# A minibinder against an AIG2-like domain

A leucine stands out at this site, set in a loop between a pair of tyrosines and a run of glycines. It belongs to the target, a gamma-glutamylcyclotransferase AIG2-like domain-containing protein from Candidatus Pelagibacterales.

Target sequence: MLYFAYGSNLHQKQMKRRCKNSKYIGCYTLKNFKLSFRNYYLGGGVADIEKKQNSFVLGAIYKITKGDEKKLDVYENYPVTYIKKYFTLNGTKVMYYYMPKKTKHFPPSKRYLNIIIQGYKDCGYRDSLIVISKNKKIKVK

Starting 66-residue minibinder: MISKEQSDRVVKLMQEAQSPASLGGPLSEEQLREIAEIAVDRLSEHYPWSDEDSEEAVEIAMASRQ

The two are predicted to dock like this:
């Protein structure tokens, strides 16, 4: 199955470690969604996405096995903290995790944000599309 | 060494991760350790833990399953 990562699993070395059978397919920009960081008692805000017209989310698509998905479900505390949704890309469904409870913005830790930034570099977003603030959402034009 | 606050978060994540997985019946020690390692890995995104810190965190998570 296909999986869209927009948080720390953008970091390809981390994703391979967590999901041994995963295969990186490529970068993908999800239109009409925005990236948010929400409070979850882990020491900083954690990534979530929600629909927002004229916004977009930078991400990566991986091919994953059922075994990989089971491991991701534990990482995401599915179906409590995150639940699953799908979008269609060239006739194929792509799964992503999202938080059903849309709590207020909470800034990510520097460490967590740096993992996401490395993930953007891994996917080739190293140039003009990355605008990162320590205390703000990642926003791309 | 991990702090009390970090230890409390480890315990909470272990409890959260355990709950959905146990709906299919009792979990083996091996399954519980896998869950503990995943919970610790998730927290390591926020804390600059050494390998020794992470091992300590896993043992705290395993102890909390009782």
């Amino acid at each position: 199955m296909l999986y869209f990562a927009y948080g720390s699993n953008l970091h390809q070395k981390q994703m391979k470690r967590r999901c041994k059978n995963s295969k990186y397919i490529g970068c993908y920009t999800l239109k009409n969604f925005k990236l948010s960081f929400r409070n979850y008692y882990l020491g900083g805000g954690v990534a979530d996405i929600e629909k927002k017209q004229n916004s977009f989310v930078l991400g990566a698509i991986y091919k994953i096995t059922k075994g990989d998905e089971k491991k991701l479900d534990v990482y995401e505390n599915y179906p409590v903290t995150y639940i699953k949704k799908y979008f269609t890309l060239n006739g194929t469904k792509v799964m992503y995790y999202y938080m059903p409870k849309k709590t207020k913005h909470f800034p990510p830790s520097k460490r967590y944000l740096n993992i996401i930034i490395q993930g953007y570099k891994d996917c080739g977003y190293r140039d003009s599309l990355i605008v990162i603030s320590k205390n703000k959402k990642i926003k791309v034009k | 060494m991990i702090s009390k606050e970090q230890s409390d978060r480890v315990v909470k994540l272990m409890q959260e991760a355990q709950s959905p997985a146990s709906l299919g019946g009792p979990l083996s020690e091996e399954q519980l350790r896998e869950i503990a390692e995943i919970a610790v890995d998730r927290l390591s995104e926020h804390y600059p833990w050494s390998d020794e810190d992470s091992e300590e965190a896993v043992e705290i998570a395993m102890a909390s399953r009782q």

All structures and effects here are computed, not measured, with each outcome drawn from a comparison of predicted interfaces.

The binder's first helix starts out along target Y40, Y41 and that leucine, L42. Its second helix runs from target V74 and Y75, past R17 and R18, to R111 and Y112. Each variant is made from the best design so far and compared with it.

## The first helix and the V74 edge

E5K, early in the first helix, makes the binder more likely to bind, by the model. Neither glutamate nor lysine holds a steady contact with the target, so the interface does not explain the gain. K5 is carried forward.

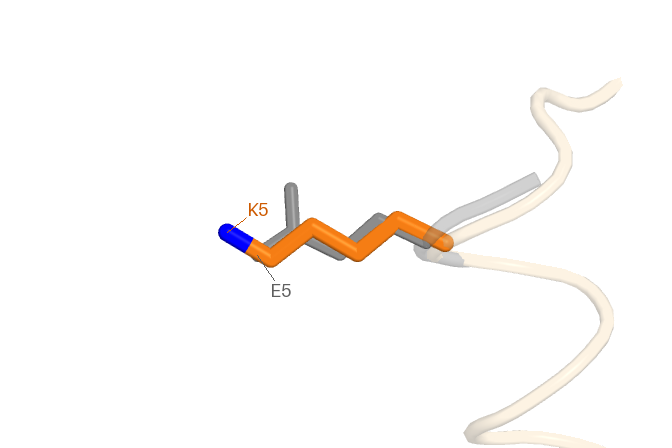
E5K, with no target residue near enough to draw; close-ups show the old side chain in gray, the new in orange and target residues in blue. In every panel, a dashed line is a polar contact in that particular model; a bond that most other predictions lack is treated as absent in the text.

With P20D, further along that helix, predicted binding becomes far less likely. The proline rests against target P79, whereas the aspartate variant has no reliable placement on the target. A charge may be a poor match for this nonpolar contact. Proline stays.

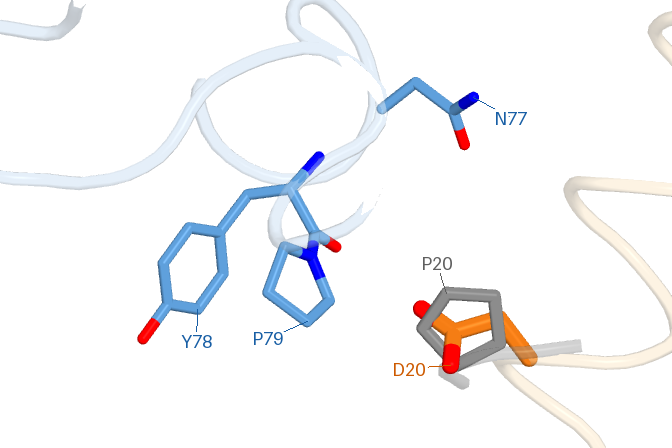
P20D beside target N77, Y78 and P79.

I35L, in the second helix, leaves the design far less likely to bind in the model. Isoleucine only grazes target V74, yet with leucine the complex cannot be modelled with confidence. So faint a contact does not account for the loss, though the different branching might disturb the binder's own packing. I35 is retained.

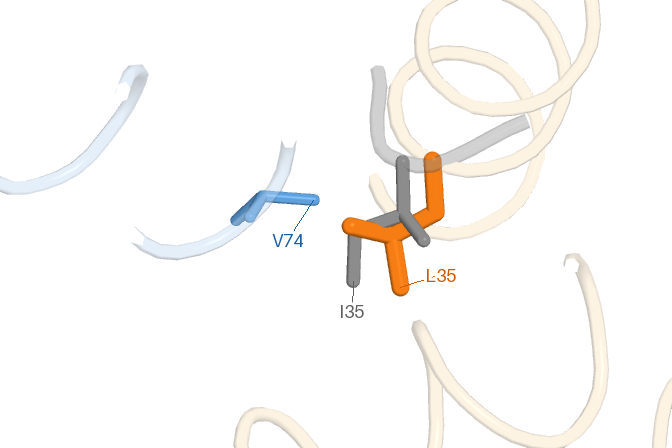
I35L next to target V74.

A turn later, A39K raises the modelled likelihood of binding. Alanine makes no lasting contact, but lysine lies against target V74 and hydrogen-bonds to its backbone. Binder I35 also settles onto V74, and I38 onto target K71, although binder R42 now sits near the like-charged target R18. Lysine plausibly suits this edge because it has both a nonpolar stem and a hydrogen-bonding tip. K39 joins the design.

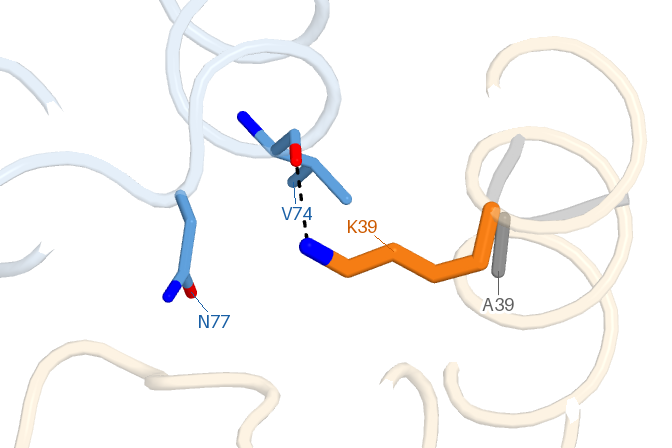
A39K with target V74 and N77.

## The pocket by Y112

E45L and Y47I, at the end of the second helix and in the loop beyond, together make binding far less likely, by the model. Binder E45 hydrogen-bonds to target S8, forms a salt bridge with R18, lies against Y112 and I115, and pairs backbones with Y112. The backbone of binder Y47 hydrogen-bonds to target R111. No dependable complex emerges after the change, and the loss cannot be assigned to either mutation. Both are dropped.

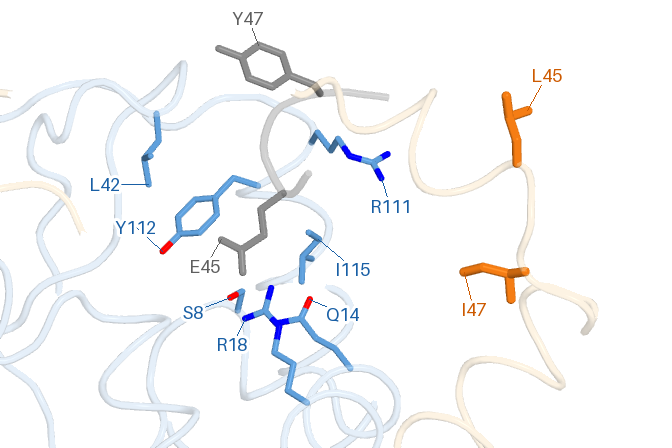
E45L and Y47I, laid onto the earlier design's pose, with target S8, R18, R111, Y112 and I115.

R9M in the first helix, paired with E45M, leaves the design about as likely to bind in the model. M9 gives up arginine's hydrogen bond to the target Y41 backbone but touches Y41 and L42. M45 loses glutamate's polar bonds and nestles against target S8, Y75, Y112 and I115, while the first helix shifts some contacts toward N77 and V80. The salt bridge is therefore dispensable in this pairing, perhaps because flexible methionine fills the same space. Neither mutation is kept.

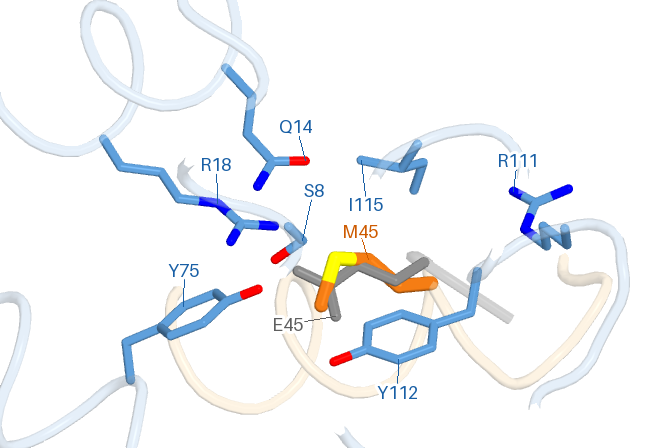
E45M among target S8, R18, Y75, Y112 and I115.

## Around the Y40–L42 loop

Combining L13G and E16S in the first helix hardly changes the predicted likelihood of binding. Glycine abandons leucine's contacts with target Y40, Y41 and L42. Serine loses glutamate's hydrogen bond and packing with Y41 and just brushes target N77, to which binder K39 gains a hydrogen bond. Either the lost contacts contribute little or the new bond offsets them. L13 and E16 remain.

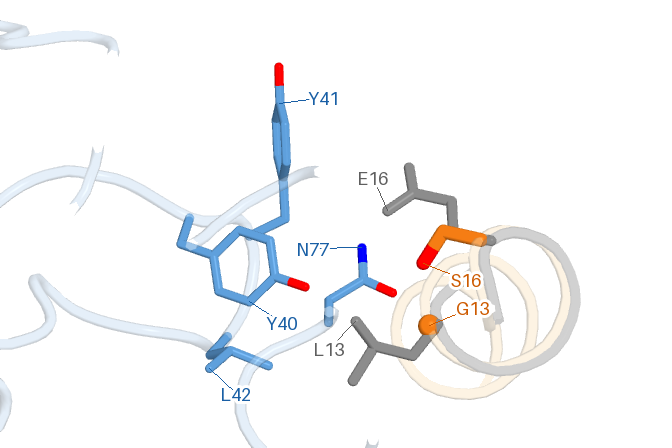
L13G and E16S facing target Y40, Y41, L42 and N77.

E16R alone gives a binder that is far less likely to bind, by the model. Glutamate lies on target Y41 and hydrogen-bonds to it, while the arginine variant finds no convincing position. Since serine was tolerated alongside G13, arginine's bulk or positive charge is a likelier cause than the missing bond. It is discarded.

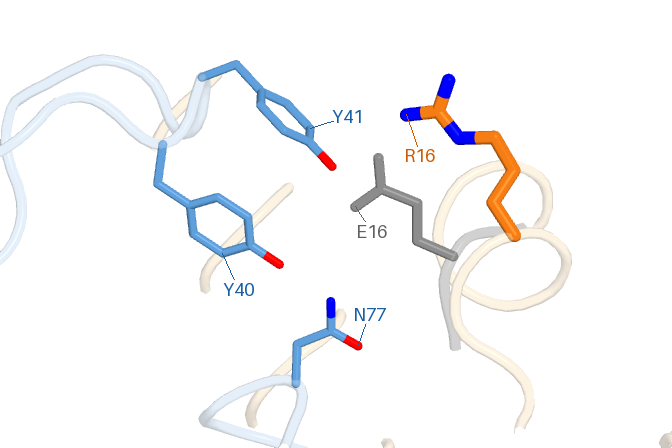
E16R, laid onto the earlier design's pose, near target Y40, Y41 and N77.

In the second helix, L43V sharply lowers the modelled likelihood of binding. Binder L43 presses against target L42, and with valine the placement of the binder becomes uncertain. Valine is shorter and less suited to a helix, so it may fail to reach the target leucine or may unsettle this segment. L43 stays.

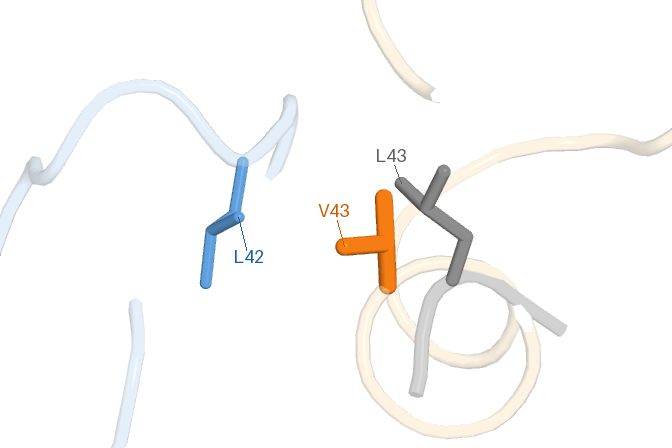
L43V opposite target L42.

## The glycine run and its neighbours

After H46F, at the end of the second helix, the model finds binding about as likely as before. Histidine contacts target L42, G43, G44 and Y112 and hydrogen-bonds to S109. Phenylalanine keeps the packing and adds target V46, but cannot make the hydrogen bond. Binder E16 also loses its hold on target Y41. Gains and losses appear to cancel, and the mutation is not adopted here.

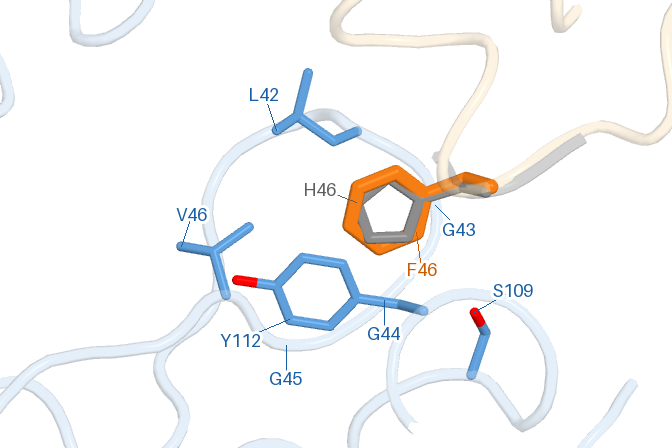
H46F with target L42, G43, G44, G45, V46, S109 and Y112.

Pairing K12R in the first helix with H46F likewise leaves predicted binding no more or less likely. Arginine lies on target Y41 as lysine does, in keeping with their similar long stems. F46 again trades the bond to target S109 for contact with V46, and binder E16 stops packing against Y41. The best design so far is unchanged.

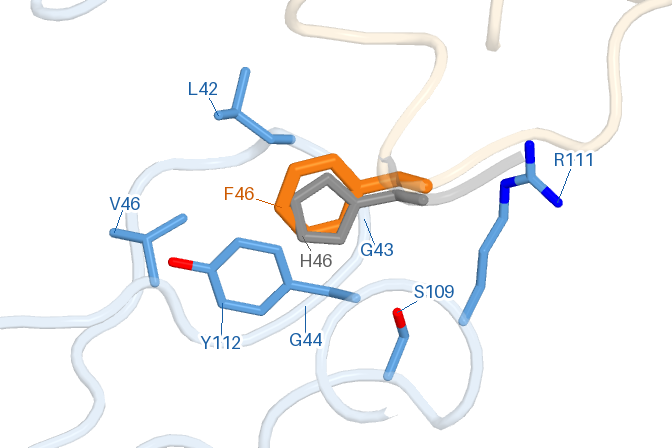
H46F with target L42, G43, G44, V46, S109 and Y112.

P20I and R42K, one in each helix, produce a variant that is more likely to bind, by the model. Proline has no steady contact at this stage, whereas isoleucine reaches target N77 and V80. Binder K42 keeps arginine's packing on target L42 and Y75 and its salt bridge with E76. It loses a hydrogen bond to the Y75 backbone, but also the close approach to positive R18. A few packing contacts fade elsewhere, including binder I35 on target V74. New nonpolar contact or reduced repulsion could explain the gain, and both mutations go forward.

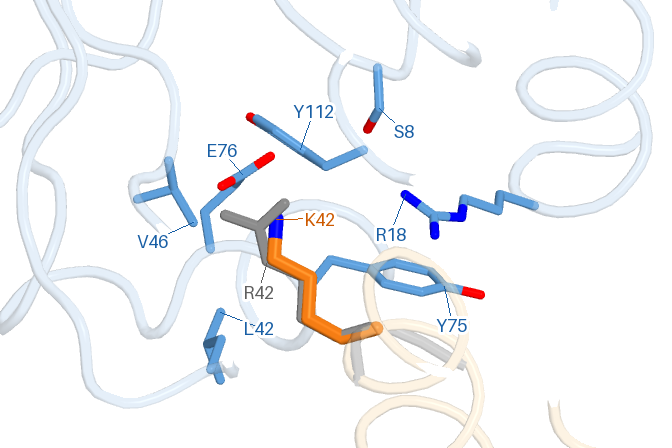
R42K among target R18, L42, Y75 and E76.

On that background, S22E in the first helix together with H46F makes predicted binding more likely. Position 22 has no stable target contact with either side chain. F46 gives up the bond to target S109 and adds G43 and V46 to its contacts with L42, G44 and Y112, while binder I20 slips off target N77. Glycines leave their backbone open to a flat ring, which may suit phenylalanine. H46F brought no gain earlier, however, so the credit could belong to E22, the combination or the new background. Both are kept.

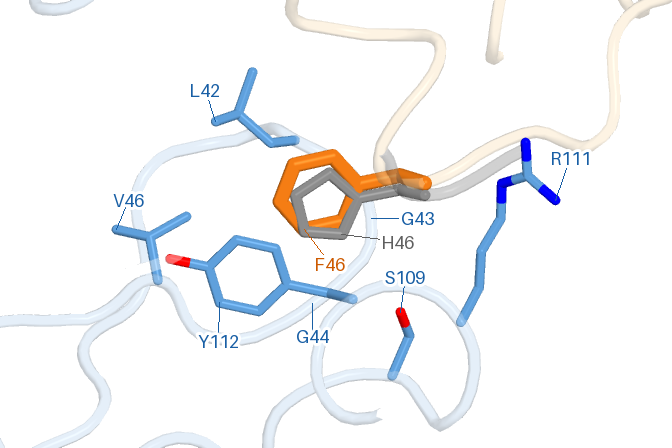
H46F against target L42, G43, G44, V46 and Y112.

## The second helix, from V74 to R18

I35L with E45D is far less likely to bind, by the model. Binder I35 is back against target V74, and E45 bonds to target S8 and R18 while lying along Y112 and I115. The variant yields no trustworthy complex. Aspartate keeps the charge with less reach, but I35L was already very damaging alone, so this says little about D45. Neither is retained.

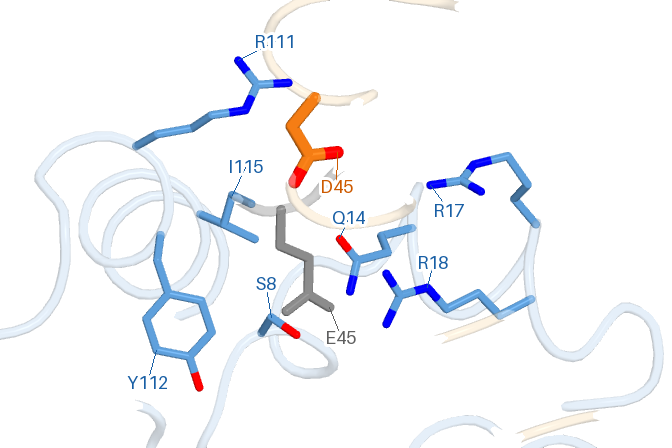
E45D, laid onto the earlier design's pose, with target S8, R18, Y112 and I115.

## The face of Y41

K12F, in the first helix, leaves the modelled likelihood of binding roughly level. Phenylalanine sits on target Y41 just as lysine does, and binder E16 and K42 pick up contacts with target N77 and Y75, respectively. Y41 seems to accept a ring or a long stem about equally. K12 remains.

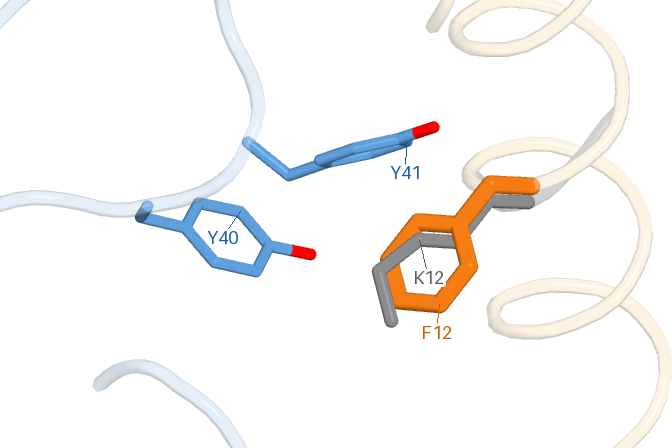
K12F beside target Y40 and Y41.

Next door, L13F makes the design less likely to bind in the model. Leucine touches target Y40 and L42, while phenylalanine moves to Y41 and L42. Binder E16 loses its hydrogen bond to target Y40, and F46 its contact with G44. Given that glycine was tolerated alongside S16, the larger ring may be nudging the loop out of register. Leucine is kept.

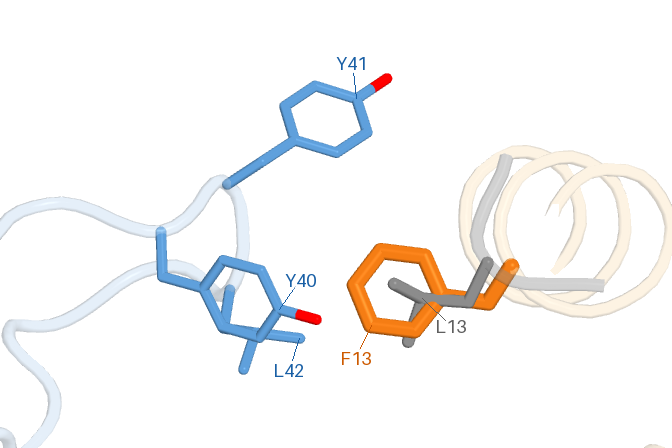
L13F against target Y40, Y41 and L42.

With D8V and L13K, both in the first helix, the model rates binding far less likely. Position 8 stays clear of the target. K13 touches target Y41 in place of Y40 and L42, binder R9 and K12 come off Y41, and F46 leaves target G44. A charge on this largely nonpolar patch is a plausible cause, though the mutations are not tested separately. Both are set aside.

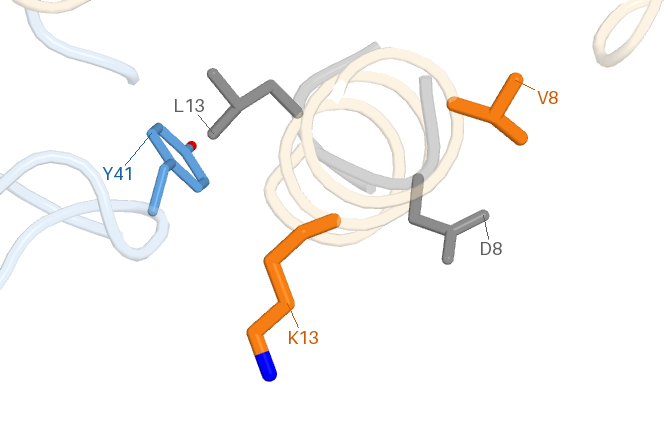
L13K and D8V with target Y41, the old binder laid onto the new pose.

## The margins of the interface

P48W, in the loop after the second helix, lowers the predicted likelihood of binding. Proline only skims target R111, while tryptophan lies against it. Binder E45 gains a hydrogen bond to target Q14, and L13 loses contact with Y40. The added contacts do not explain a decline, but proline's rigidity may help shape the loop. P48 stays.

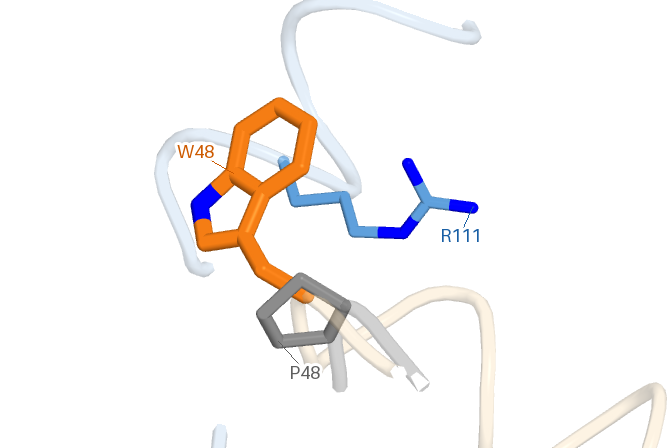
P48W beside target R111.

D8I, in the first helix, is about as likely to bind as its parent, by the model. Neither side chain engages the target steadily. Tolerance of a branched nonpolar residue here points toward L13K as the trouble in the earlier pair, without proving it. D8 is retained.

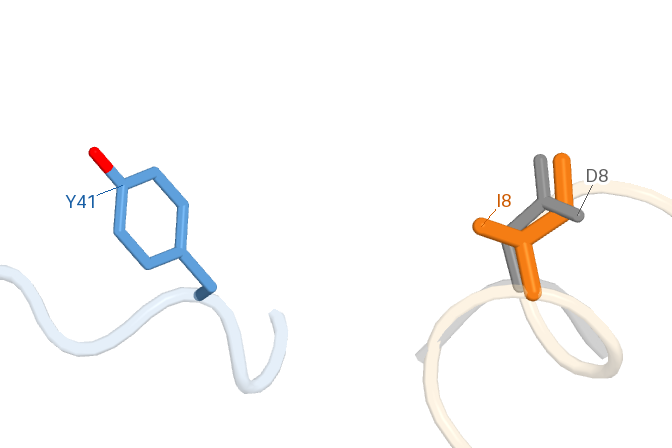
D8I with target Y41.

## What this target wants

The best design overall carries E5K, P20I, S22E, A39K, R42K and H46F. By the model, it is far more likely to bind than the starting design, and its interface is predicted with confidence.

Final sequence: MISKKQSDRVVKLMQEAQSIAELGGPLSEEQLREIAEIKVDKLSEFYPWSDEDSEEAVEIAMASRQ

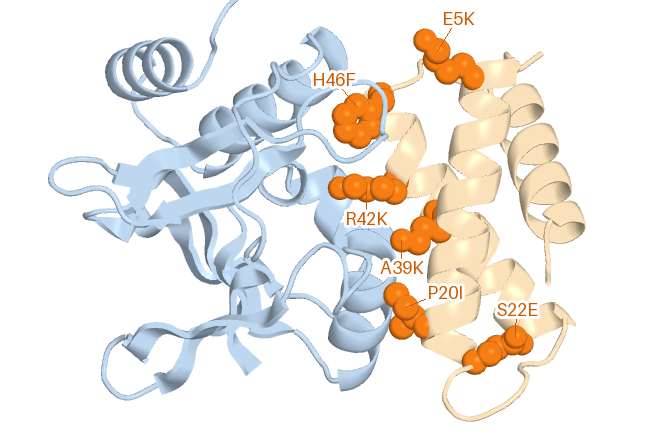
The final complex, with the target in pale blue, the binder in pale orange and the side chains that differ from the start as orange spheres.

The predictions favor an interface carried by the second helix. Binder L43, the stem of K42 and a ring at 46 surround target L42, with that ring also covering the glycine run and Y112. Histidine and phenylalanine both serve there. At target V74, the preference is for isoleucine at 35 and lysine at 39, alongside binder I38.

Binder D41, never varied, pairs with target R17 and R18. Position 45 appears to suit a long, unbranched side chain: glutamate reaches target S8 and R18, and methionine is tolerated alongside M9. The backbones of binder S44 and Y47 hold target R111.

The first helix is more forgiving in places. Position 12 accepts a long stem or a ring against target Y41, and isoleucine at 20, introduced with K42, supplies nonpolar contact with target V80. The predictions weigh against aspartate at 20, arginine at 16, phenylalanine and probably lysine at 13, and tryptophan at 48. They also disfavor the seemingly mild I35L and L43V, where shape appears to matter as much as nonpolar character.